# Side-chain swaps in a nanobody against a histidine phosphatase family protein

The target was a histidine phosphatase family protein from the Patescibacteria group.

Target sequence (possibly one domain of the protein): MKHVYFLRHGQTLFNKKMRHQYASTPLSAEGRKQARAIADKIKELRIDYILTSPYERAKETAELVAEVVGNPPIECSDLLAELRRPKTLHGTSWFSPKSVFIMGLLYLFASRKNWHFSDEENLEEFRLRSKEALDYIASKEGKNILVVTHAGLMSNFISSIKHDGLDSLREYKRALWKTLRIGNCSFVSAKWSPRGKYGETLDGTWSVEEPITCPV

Starting nanobody, numbered sequentially along the chain: QVQLQESGGGTVQPGGSLKLSCSAAPESTISRYAVGWFRQAPGQEREFVAGINWGGEFTYYADSVKGRFTISRDNAMNAVYLQMNSVKAEDTAVYYCAASSLRYLAGTRMEPDYWGQGTQVTVSS

In silico complex, binder last:
């Protein structure tokens, strides 16, 4: 059995300003404070392995938490990256006409498995990557694993665990809405249990608990 | 399916520079794959050198080449590049371009599904 803790990265200035982020967008001062606060709260969980998204905001969160919880190994994987949005949106306001138009198209065509606006990841690709990411996490040798990632990917994880995937746009919206309420540096506790019989494949069962909001 | 072709190999003096290219065949596109460079010296196992995710925003390097080699991609040209600077005798090897259908890298690990035929790089004094 493994205990897995999904942690949303700390606040960035682009979160605060409601702008589409870059891969390199760093934590804000408040985001760093949040990371240290959650690290103090989770010390007793005996984290023995950290997995992180390669995005700067996630890596910095993971590093700050590691310093407090005993410097467990940190492994970086782009399987844990956020849903990739079109590059043309980077730095733009969520409410700009360009953003509203493009995000509207992505939403309207979300169910089309082979459609892209430009260079983004579509919902089917993201759903499949989320499943691969869960398998990746389950393959790690740690017993108490911290996973530092993003709201969109956490929402897919929760949906995959509770609802056997994202089969409709309605289910995606519901999962995303729940996860977005958690905020930066909030976290979700999960368990992975190996499937019954000794000597079978390393398949297992995931379960998720209620989200825990960031203490600050 | 993607078919990969390396080019740009050759002989270079120690401390010199060389740029390798990896192109996909015209009917396939490299833009949806994670791409990496591997190398194999005589009597050695093939080793990871550098990797780039499908979007180009994340790059990974083996410790032995970090700071000297740069991986990049140009999806408009359907190509991935390895810029080799400050080369050493130890960099002498056959260099292979590789792609993963998973489109992602796990740090410096990569599990390629598709391989090029290789290009020789020789660092000779």
């Amino acid at each position: 059995m493994k205990h897995v803790y999904f942690l949303r990265h700390g606040q960035t200035l682009f979160n605060k300003k409601m702008r589409h982020q870059y891969a390199s967008t760093p934590l804000s001062a408040e985001g760093r404070k949040q990371a240290r606060a959650i690290a103090d709260k989770i010390k007793e969980l005996r984290i023995d392995y950290i997995l992180t998204s390669p995005y700067e905001r996630a890596k910095e969160t993971a590093e700050l938490v590691a310093e407090v919880v005993g410097n467990p190994p940190i492994e970086c994987s782009d399987l844990l990256a956020e849903l990739r949005r079109p590059k043309t949106l980077h730095g733009t306001s969520w409410f700009s006409p360009k953003s509203v138009f493009i995000m509207g198209l992505l939403y309207l065509f979300a169910s089309r498995k082979n459609w892209h606006f430009s260079d983004e990841e579509n919902l089917e690709e993201f759903r499949l990557r989320s499943k691969e990411a869960l398998d990746y996490i389950a393959s790690k040798e740690g017993k108490n694993i911290l996973v530092v990632t993003h709201a969109g990917l956490m929402s897919n994880f929760i949906s995959s665990i509770k609802h056997d995937g994202l089969d409709s746009l309605r289910e995606y919206k519901r999962a995303l809405w729940k996860t977005l309420r958690i905020g930066n540096c909030s976290f979700v506790s999960a368990k992975w249990s190996p499937r019954g019989k000794y000597g079978e494949t390393l398949d297992g069962t995931w379960s998720v608990e209620e989200p825990i909001t960031c203490p600050v | 399916q993607v078919q990969l072709q390396e080019s740009g190999g050759g002989t270079v003096q120690p401390g010199g520079s060389l740029k390798l290219s990896c192109s996909a065949a015209p009917e396939s596109t490299i833009s949806r794959y994670a791409v990496g460079w591997f190398r194999q010296a005589p009597g050695q196992e093939r080793e990871f050198v550098a990797g780039i995710n499908w979007g180009g925003e994340f790059t990974y390097y083996a410790d032995s080449v970090k700071g000297r080699f740069t991986i990049s991609r140009d999806n408009a040209m359907n190509a991935v590049y390895l810029q080799m600077n400050s080369v050493k005798a130890e960099d002498t090897a056959v260099y292979y371009c590789a792609a993963s259908s998973l489109r992602y890298l796990a740090g410096t690990r990569m599990e390629p599904d598709y391989w090029g035929q290789g290009t020789q790089v020789t660092v000779s004094s």

All structures and outcomes described here were computed, and none was measured in an experiment.

## Step 1: Glu57Asp, Leu105Ile and Ala106Pro

Glu57Asp in the binder's CDR2 loop, with Leu105Ile and Ala106Pro in CDR3, was expected to reduce affinity. The swaps shortened an acidic side chain, moved a hydrophobic branch closer to the backbone and stiffened the loop. Neither the variant nor the starting nanobody could be placed reliably on the target, so contacts offered no explanation. The starting sequence remained the working design.

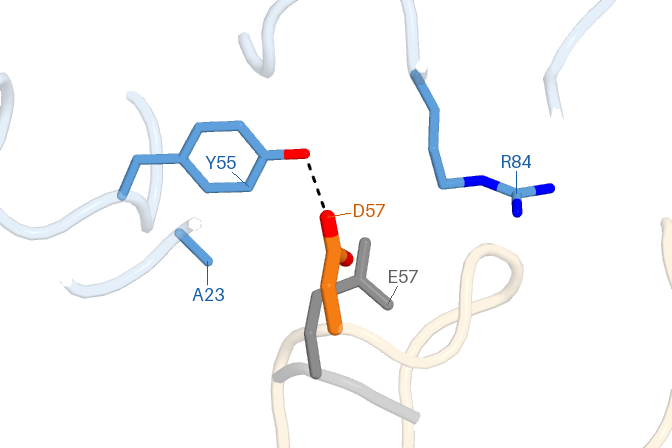
Glu57Asp near target Ala23, Tyr55 and Arg84, with the old side chain in gray, the new one in orange and target residues in blue. The close-ups each come from a single predicted structure, whose polar contacts are dashed; a bond that most other predictions lack is treated as absent in the text.

## Step 2: Gly107Tyr

Gly107Tyr, in CDR3, lowered the predicted affinity. It put a large aromatic ring where there had been no side chain, but with the binding mode still uncertain, no particular clash could be blamed. Gly107 was kept.

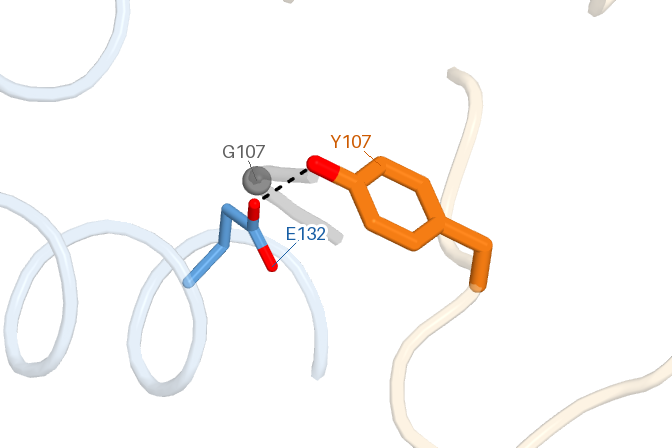
Gly107Tyr near target Glu132, with the old binder laid onto the new pose.

## Step 3: Phe58Leu

With Phe58Leu in CDR2, affinity was expected to fall. Leucine preserved the hydrophobic character but lacked the flat ring. Neither version had dependable contacts to compare, and the working design stayed as it was.

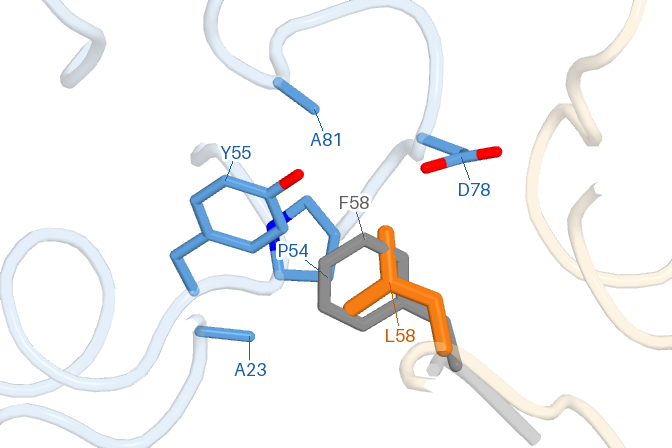
Phe58Leu near target Ala23, Pro54, Tyr55, Asp78 and Ala81.

## Step 4: Gly55Trp, Glu57Asp and Leu105Ile

Gly55Trp and Glu57Asp in CDR2, together with Leu105Ile in CDR3, were expected to enhance affinity. The nanobody now adopted a well-defined pose. Its Trp55 lay against target Arg84, Lys87, Asp119 and Glu120, whose side chains, though charged, offer carbon stems that a broad ring can cover. Binder Asp57 formed a salt bridge with target Arg84 and a hydrogen bond with target Tyr55, while the backbone of Ile105 hydrogen-bonded to target Asp78.

Asp57 and Ile105 had also appeared in step 1, so the difference could reflect the added tryptophan, the absence of Pro106, or both. All three swaps entered the working design.

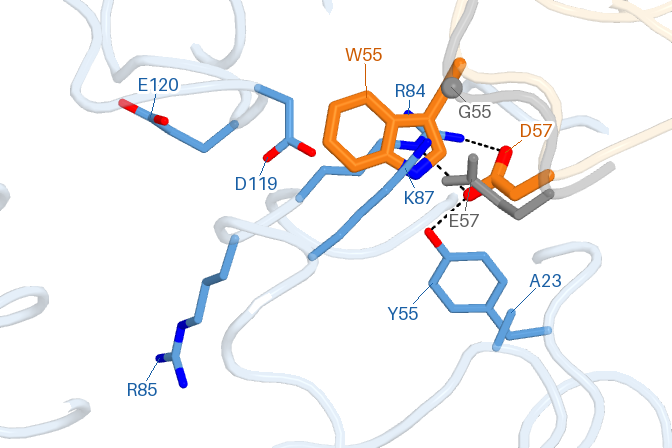
Gly55Trp and Glu57Asp with target Tyr55, Arg84, Lys87, Asp119 and Glu120.

## Step 5: Trp54Gln, Tyr60Lys and Tyr104Met

A drop in affinity was predicted for Trp54Gln and Tyr60Lys in CDR2 combined with Tyr104Met in CDR3. In the working design, binder Trp54 had only grazed target Arg84, Tyr60 had hydrogen-bonded to the backbone of target Asp78, and Tyr104 had rested on target Asp78, Leu79 and Arg129. The variant no longer settled into a reliable pose. Replacing three aromatic residues with flexible ones may have removed too much shaped surface, although their separate effects were unknown. None of the swaps was retained.

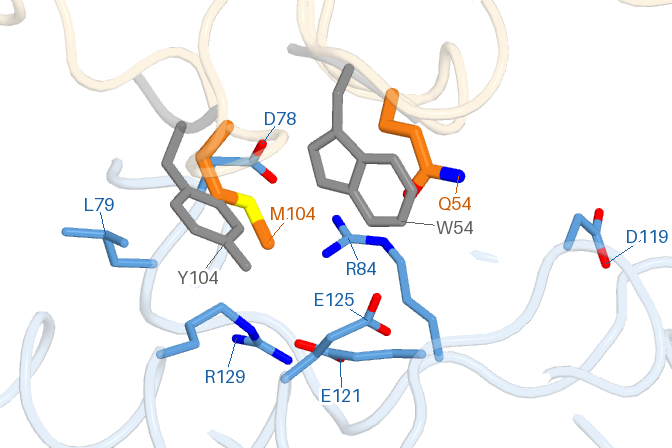
Tyr104Met and Trp54Gln with target Asp78, Leu79, Arg84, Asp119, Glu121, Glu125 and Arg129.

## Step 6: Asp57Asn, Phe58Gln and Arg103Pro

Asp57Asn and Phe58Gln in CDR2, plus Arg103Pro in CDR3, were expected to reduce affinity sharply. The swaps removed the charges behind two salt bridges, from binder Asp57 to target Arg84 and from binder Arg103 to target Glu125. They also put a polar amide in place of the Phe58 ring, which had covered target Pro54, Cys76 and Asp78. Any of these losses could have contributed, and the variant's placement was uncertain. It was set aside.

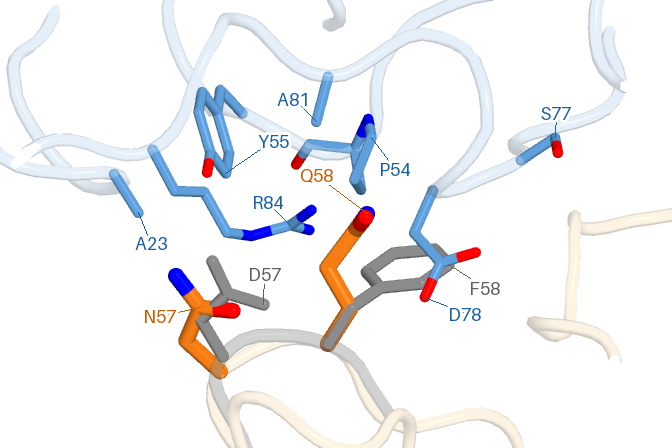
Phe58Gln and Asp57Asn near target Pro54, Tyr55, Asp78 and Arg84, with the variant laid onto the earlier design's pose.

## Step 7: Tyr60Lys, Tyr104Phe and Gly107Ser

Predicted binding weakened when Tyr60Lys in CDR2 was combined with Tyr104Phe and Gly107Ser in CDR3. Binder Gly107 had made a backbone-to-backbone hydrogen bond with Cys76, in a strand of the target, and even a small side chain might have disturbed that close approach. The other swaps removed the tyrosine that bonded to target Asp78 and the hydroxyl of Tyr104. No clear pose remained to distinguish these possibilities, and the working design was unchanged.

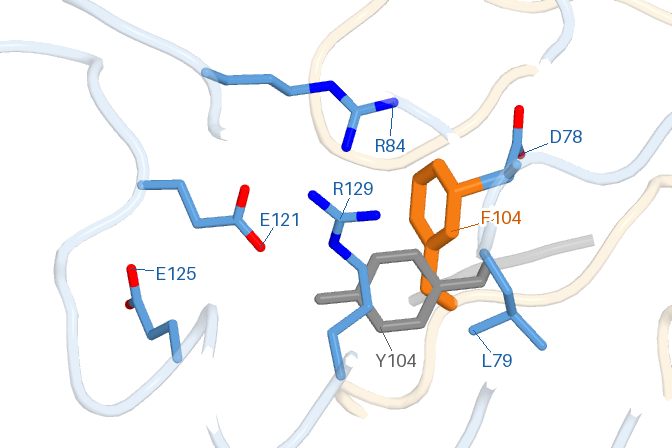
Tyr104Phe with target Asp78, Leu79, Arg84, Glu121, Glu125 and Arg129.

## Step 8: Trp55Val, Tyr104Phe and Arg109Asn

Trp55Val in CDR2, with Tyr104Phe and Arg109Asn in CDR3, was expected to reduce affinity. Binder Arg109 had sat close to the like-charged target Lys140, so a neutral asparagine could in principle have relieved repulsion. Valine, however, was probably too small to span the patch that Trp55 had covered, and Phe104 lacked the tyrosine hydroxyl. The pose became unreliable, and all three swaps were dropped.

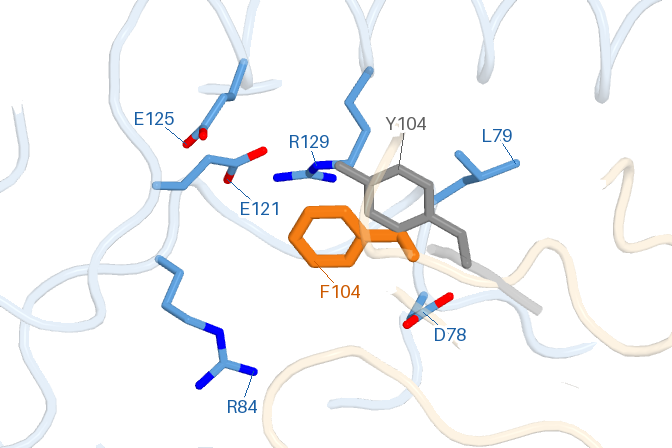
Tyr104Phe among target Asp78, Leu79, Arg84, Glu121, Glu125 and Arg129.

## Step 9: Phe58Ile, Tyr60Lys and Ala106Gln

Phe58Ile and Tyr60Lys in CDR2, together with Ala106Gln in CDR3, brought a large fall in expected affinity. Isoleucine may have fitted poorly where the binder's Phe58 had lain over target Pro54, Cys76 and Asp78. Glutamine demanded more room than Ala106, which had nestled against target Tyr136. Lys60 again appeared only alongside other swaps, leaving its own effect unresolved. The variant had no dependable pose and was discarded.

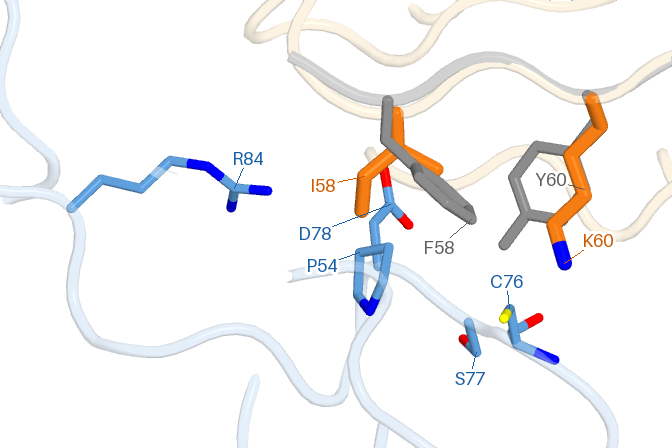
Phe58Ile and Tyr60Lys near target Pro54, Cys76, Ser77, Asp78 and Arg84, with the variant laid onto the earlier design's pose.

## Step 10: Ala106Pro

On its own, Ala106Pro in CDR3 was expected to reduce affinity. The alanine had touched target Tyr136, whereas the proline variant could not be positioned with confidence. Proline restricts the backbone and lacks an amide hydrogen, which may have disrupted a stretch where both neighbors, Ile105 and Gly107, bonded to the target through their backbones. The same swap may therefore have contributed to the result of step 1. Ala106 stayed.

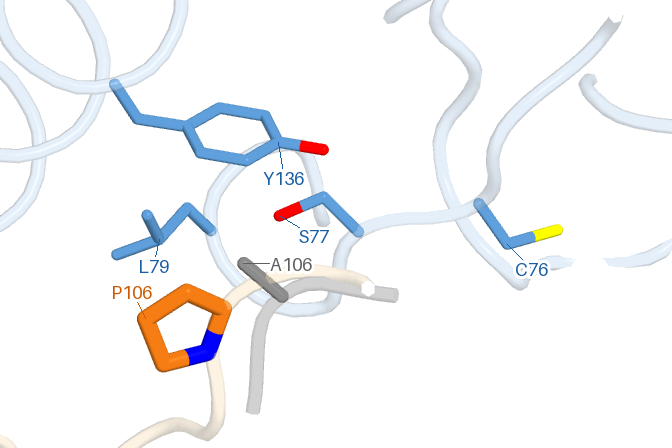
Ala106Pro with target Cys76, Ser77, Leu79 and Tyr136.

## Step 11: Gly107Tyr

Gly107Tyr, now made in the CDR3 of the step 4 design, was predicted to reduce affinity greatly. The glycine's backbone had paired with that of target Cys76, and with tyrosine there was no longer a defined pose. A plausible reading, consistent with steps 2 and 7, was that this position needed glycine's small size or conformational freedom. The working design kept it.

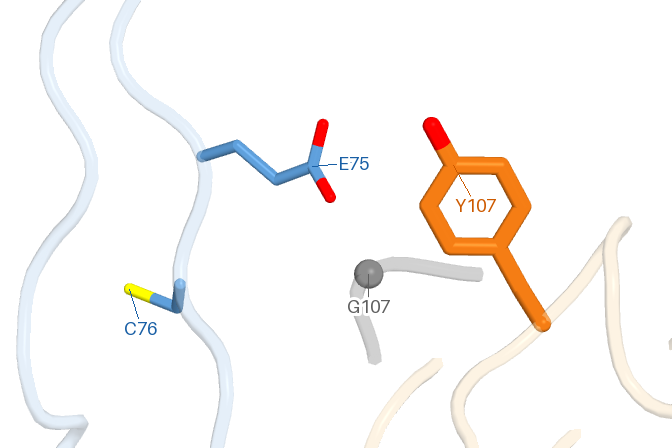
Gly107Tyr near target Glu75 and Cys76, with the variant laid onto the earlier design's pose.

## Step 12: Asn53Lys, Phe58Leu and Leu102Asp

Affinity was expected to fall steeply with Asn53Lys and Phe58Leu in CDR2 and Leu102Asp in CDR3. Binder Asn53 had both touched and hydrogen-bonded to target Asp78, and lysine, despite its complementary charge, may have been too long for that spot. Leu58 gave up the aromatic ring beside it. Leu102 had only brushed target Glu132, where an aspartate risked repulsion. The pose was too uncertain to check these ideas, and the swaps were not kept.

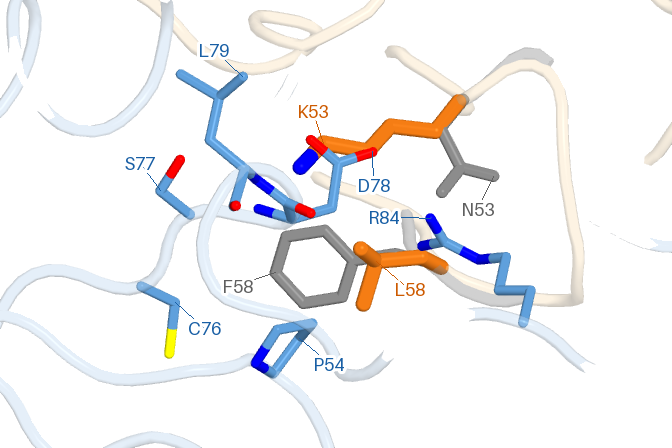
Phe58Leu and Asn53Lys near target Pro54, Cys76, Asp78, Leu79 and Arg84, with the variant laid onto the earlier design's pose.

## Step 13: Tyr60Leu

The single CDR2 swap Tyr60Leu was expected to enhance affinity. The tyrosine's hydrogen bond to the backbone of target Asp78 disappeared, and leucine made no persistent contact of its own. Elsewhere, binder Arg103 gained packing against target Glu125, and Ala106 against target Leu79. The smaller residue may have let CDR3 settle more closely. Because the hydrogen bond proved dispensable here, its loss alone was an unlikely explanation for the Lys60 variants. Leu60 joined the working design.

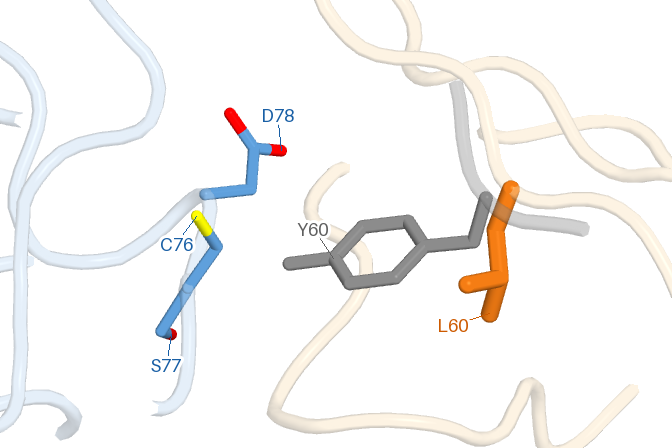
Tyr60Leu with target Cys76, Ser77 and Asp78.

## Step 14: Tyr33Arg, Arg103His and Thr108Pro

Tyr33Arg in CDR1, with Arg103His and Thr108Pro in CDR3, was expected to enhance affinity substantially. Binder His103 still lay against target Glu125 but exchanged the arginine's salt bridge for a hydrogen bond to target Glu121. Positions 33 and 108 made no lasting target contact before or after.

The unchanged binder Arg32 gained packing and a hydrogen bond with target His116, plus a hydrogen bond to the backbone of target Ser118. Packing was lost between binder Trp54 and target Glu121, Trp55 and target Lys87, and Tyr104 and target Asp78. These shifts suggested that the loops had reseated, though no single swap could be credited. All three were carried forward.

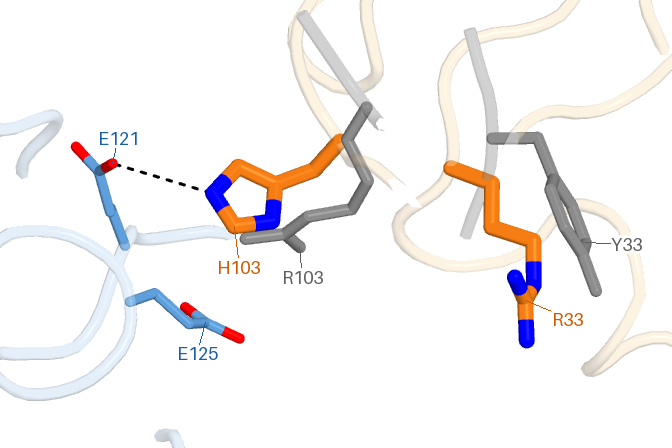
Arg103His and Tyr33Arg with target Glu121 and Glu125.

## The resulting design

The step 14 design was the best overall, with a confidently modelled interface and far higher expected affinity than the start. It carried Tyr33Arg, Gly55Trp, Glu57Asp, Tyr60Leu, Arg103His, Leu105Ile and Thr108Pro.

Final sequence: QVQLQESGGGTVQPGGSLKLSCSAAPESTISRRAVGWFRQAPGQEREFVAGINWWGDFTLYADSVKGRFTISRDNAMNAVYLQMNSVKAEDTAVYYCAASSLHYIAGPRMEPDYWGQGTQVTVSS

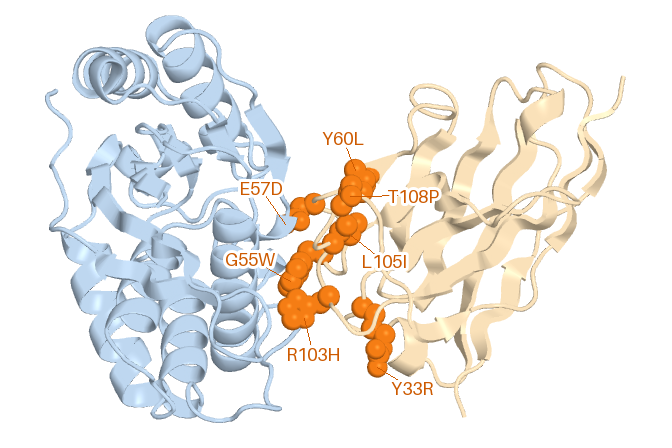
The whole final complex, with the target in pale blue, the binder in pale orange and side chains that differ from the start as orange spheres.

## What the predictions favored for this target

The predictions favored a mix of aromatic packing and short polar side chains around target Asp78 and Arg84. In CDR2, Asn53 hydrogen-bonded to target Asp78, and the Phe58 ring covered that residue and target Pro54. The acidic Asp57 paired with target Arg84 and Tyr55, despite lying near the like-charged Asp78. Binder Trp55 supplied a broad surface against target Arg84 and Glu121, and both it and Trp54 hydrogen-bonded to the backbone of target Asp119.

In CDR1, the long hydrogen-bond donor Arg32 reached target His116 and the backbone of Ser118 and Glu120. In CDR3, the polar ring of His103 engaged target Glu121 and Glu125, and the Ile105 backbone bonded to target Asp78. Tyr104 lay on target Leu79, Arg129 and Glu132 and hydrogen-bonded to the last. Most of these preferences rested on modelled contacts and grouped swaps.

Single swaps gave the firmest guidance. They favored leucine over tyrosine at binder position 60, and argued against leucine at 58, proline at 106 and tyrosine at 107. With less certainty, the predictions also discouraged shrinking Trp55, replacing Tyr104, neutralizing Asp57 or introducing lysine at 53 or 60.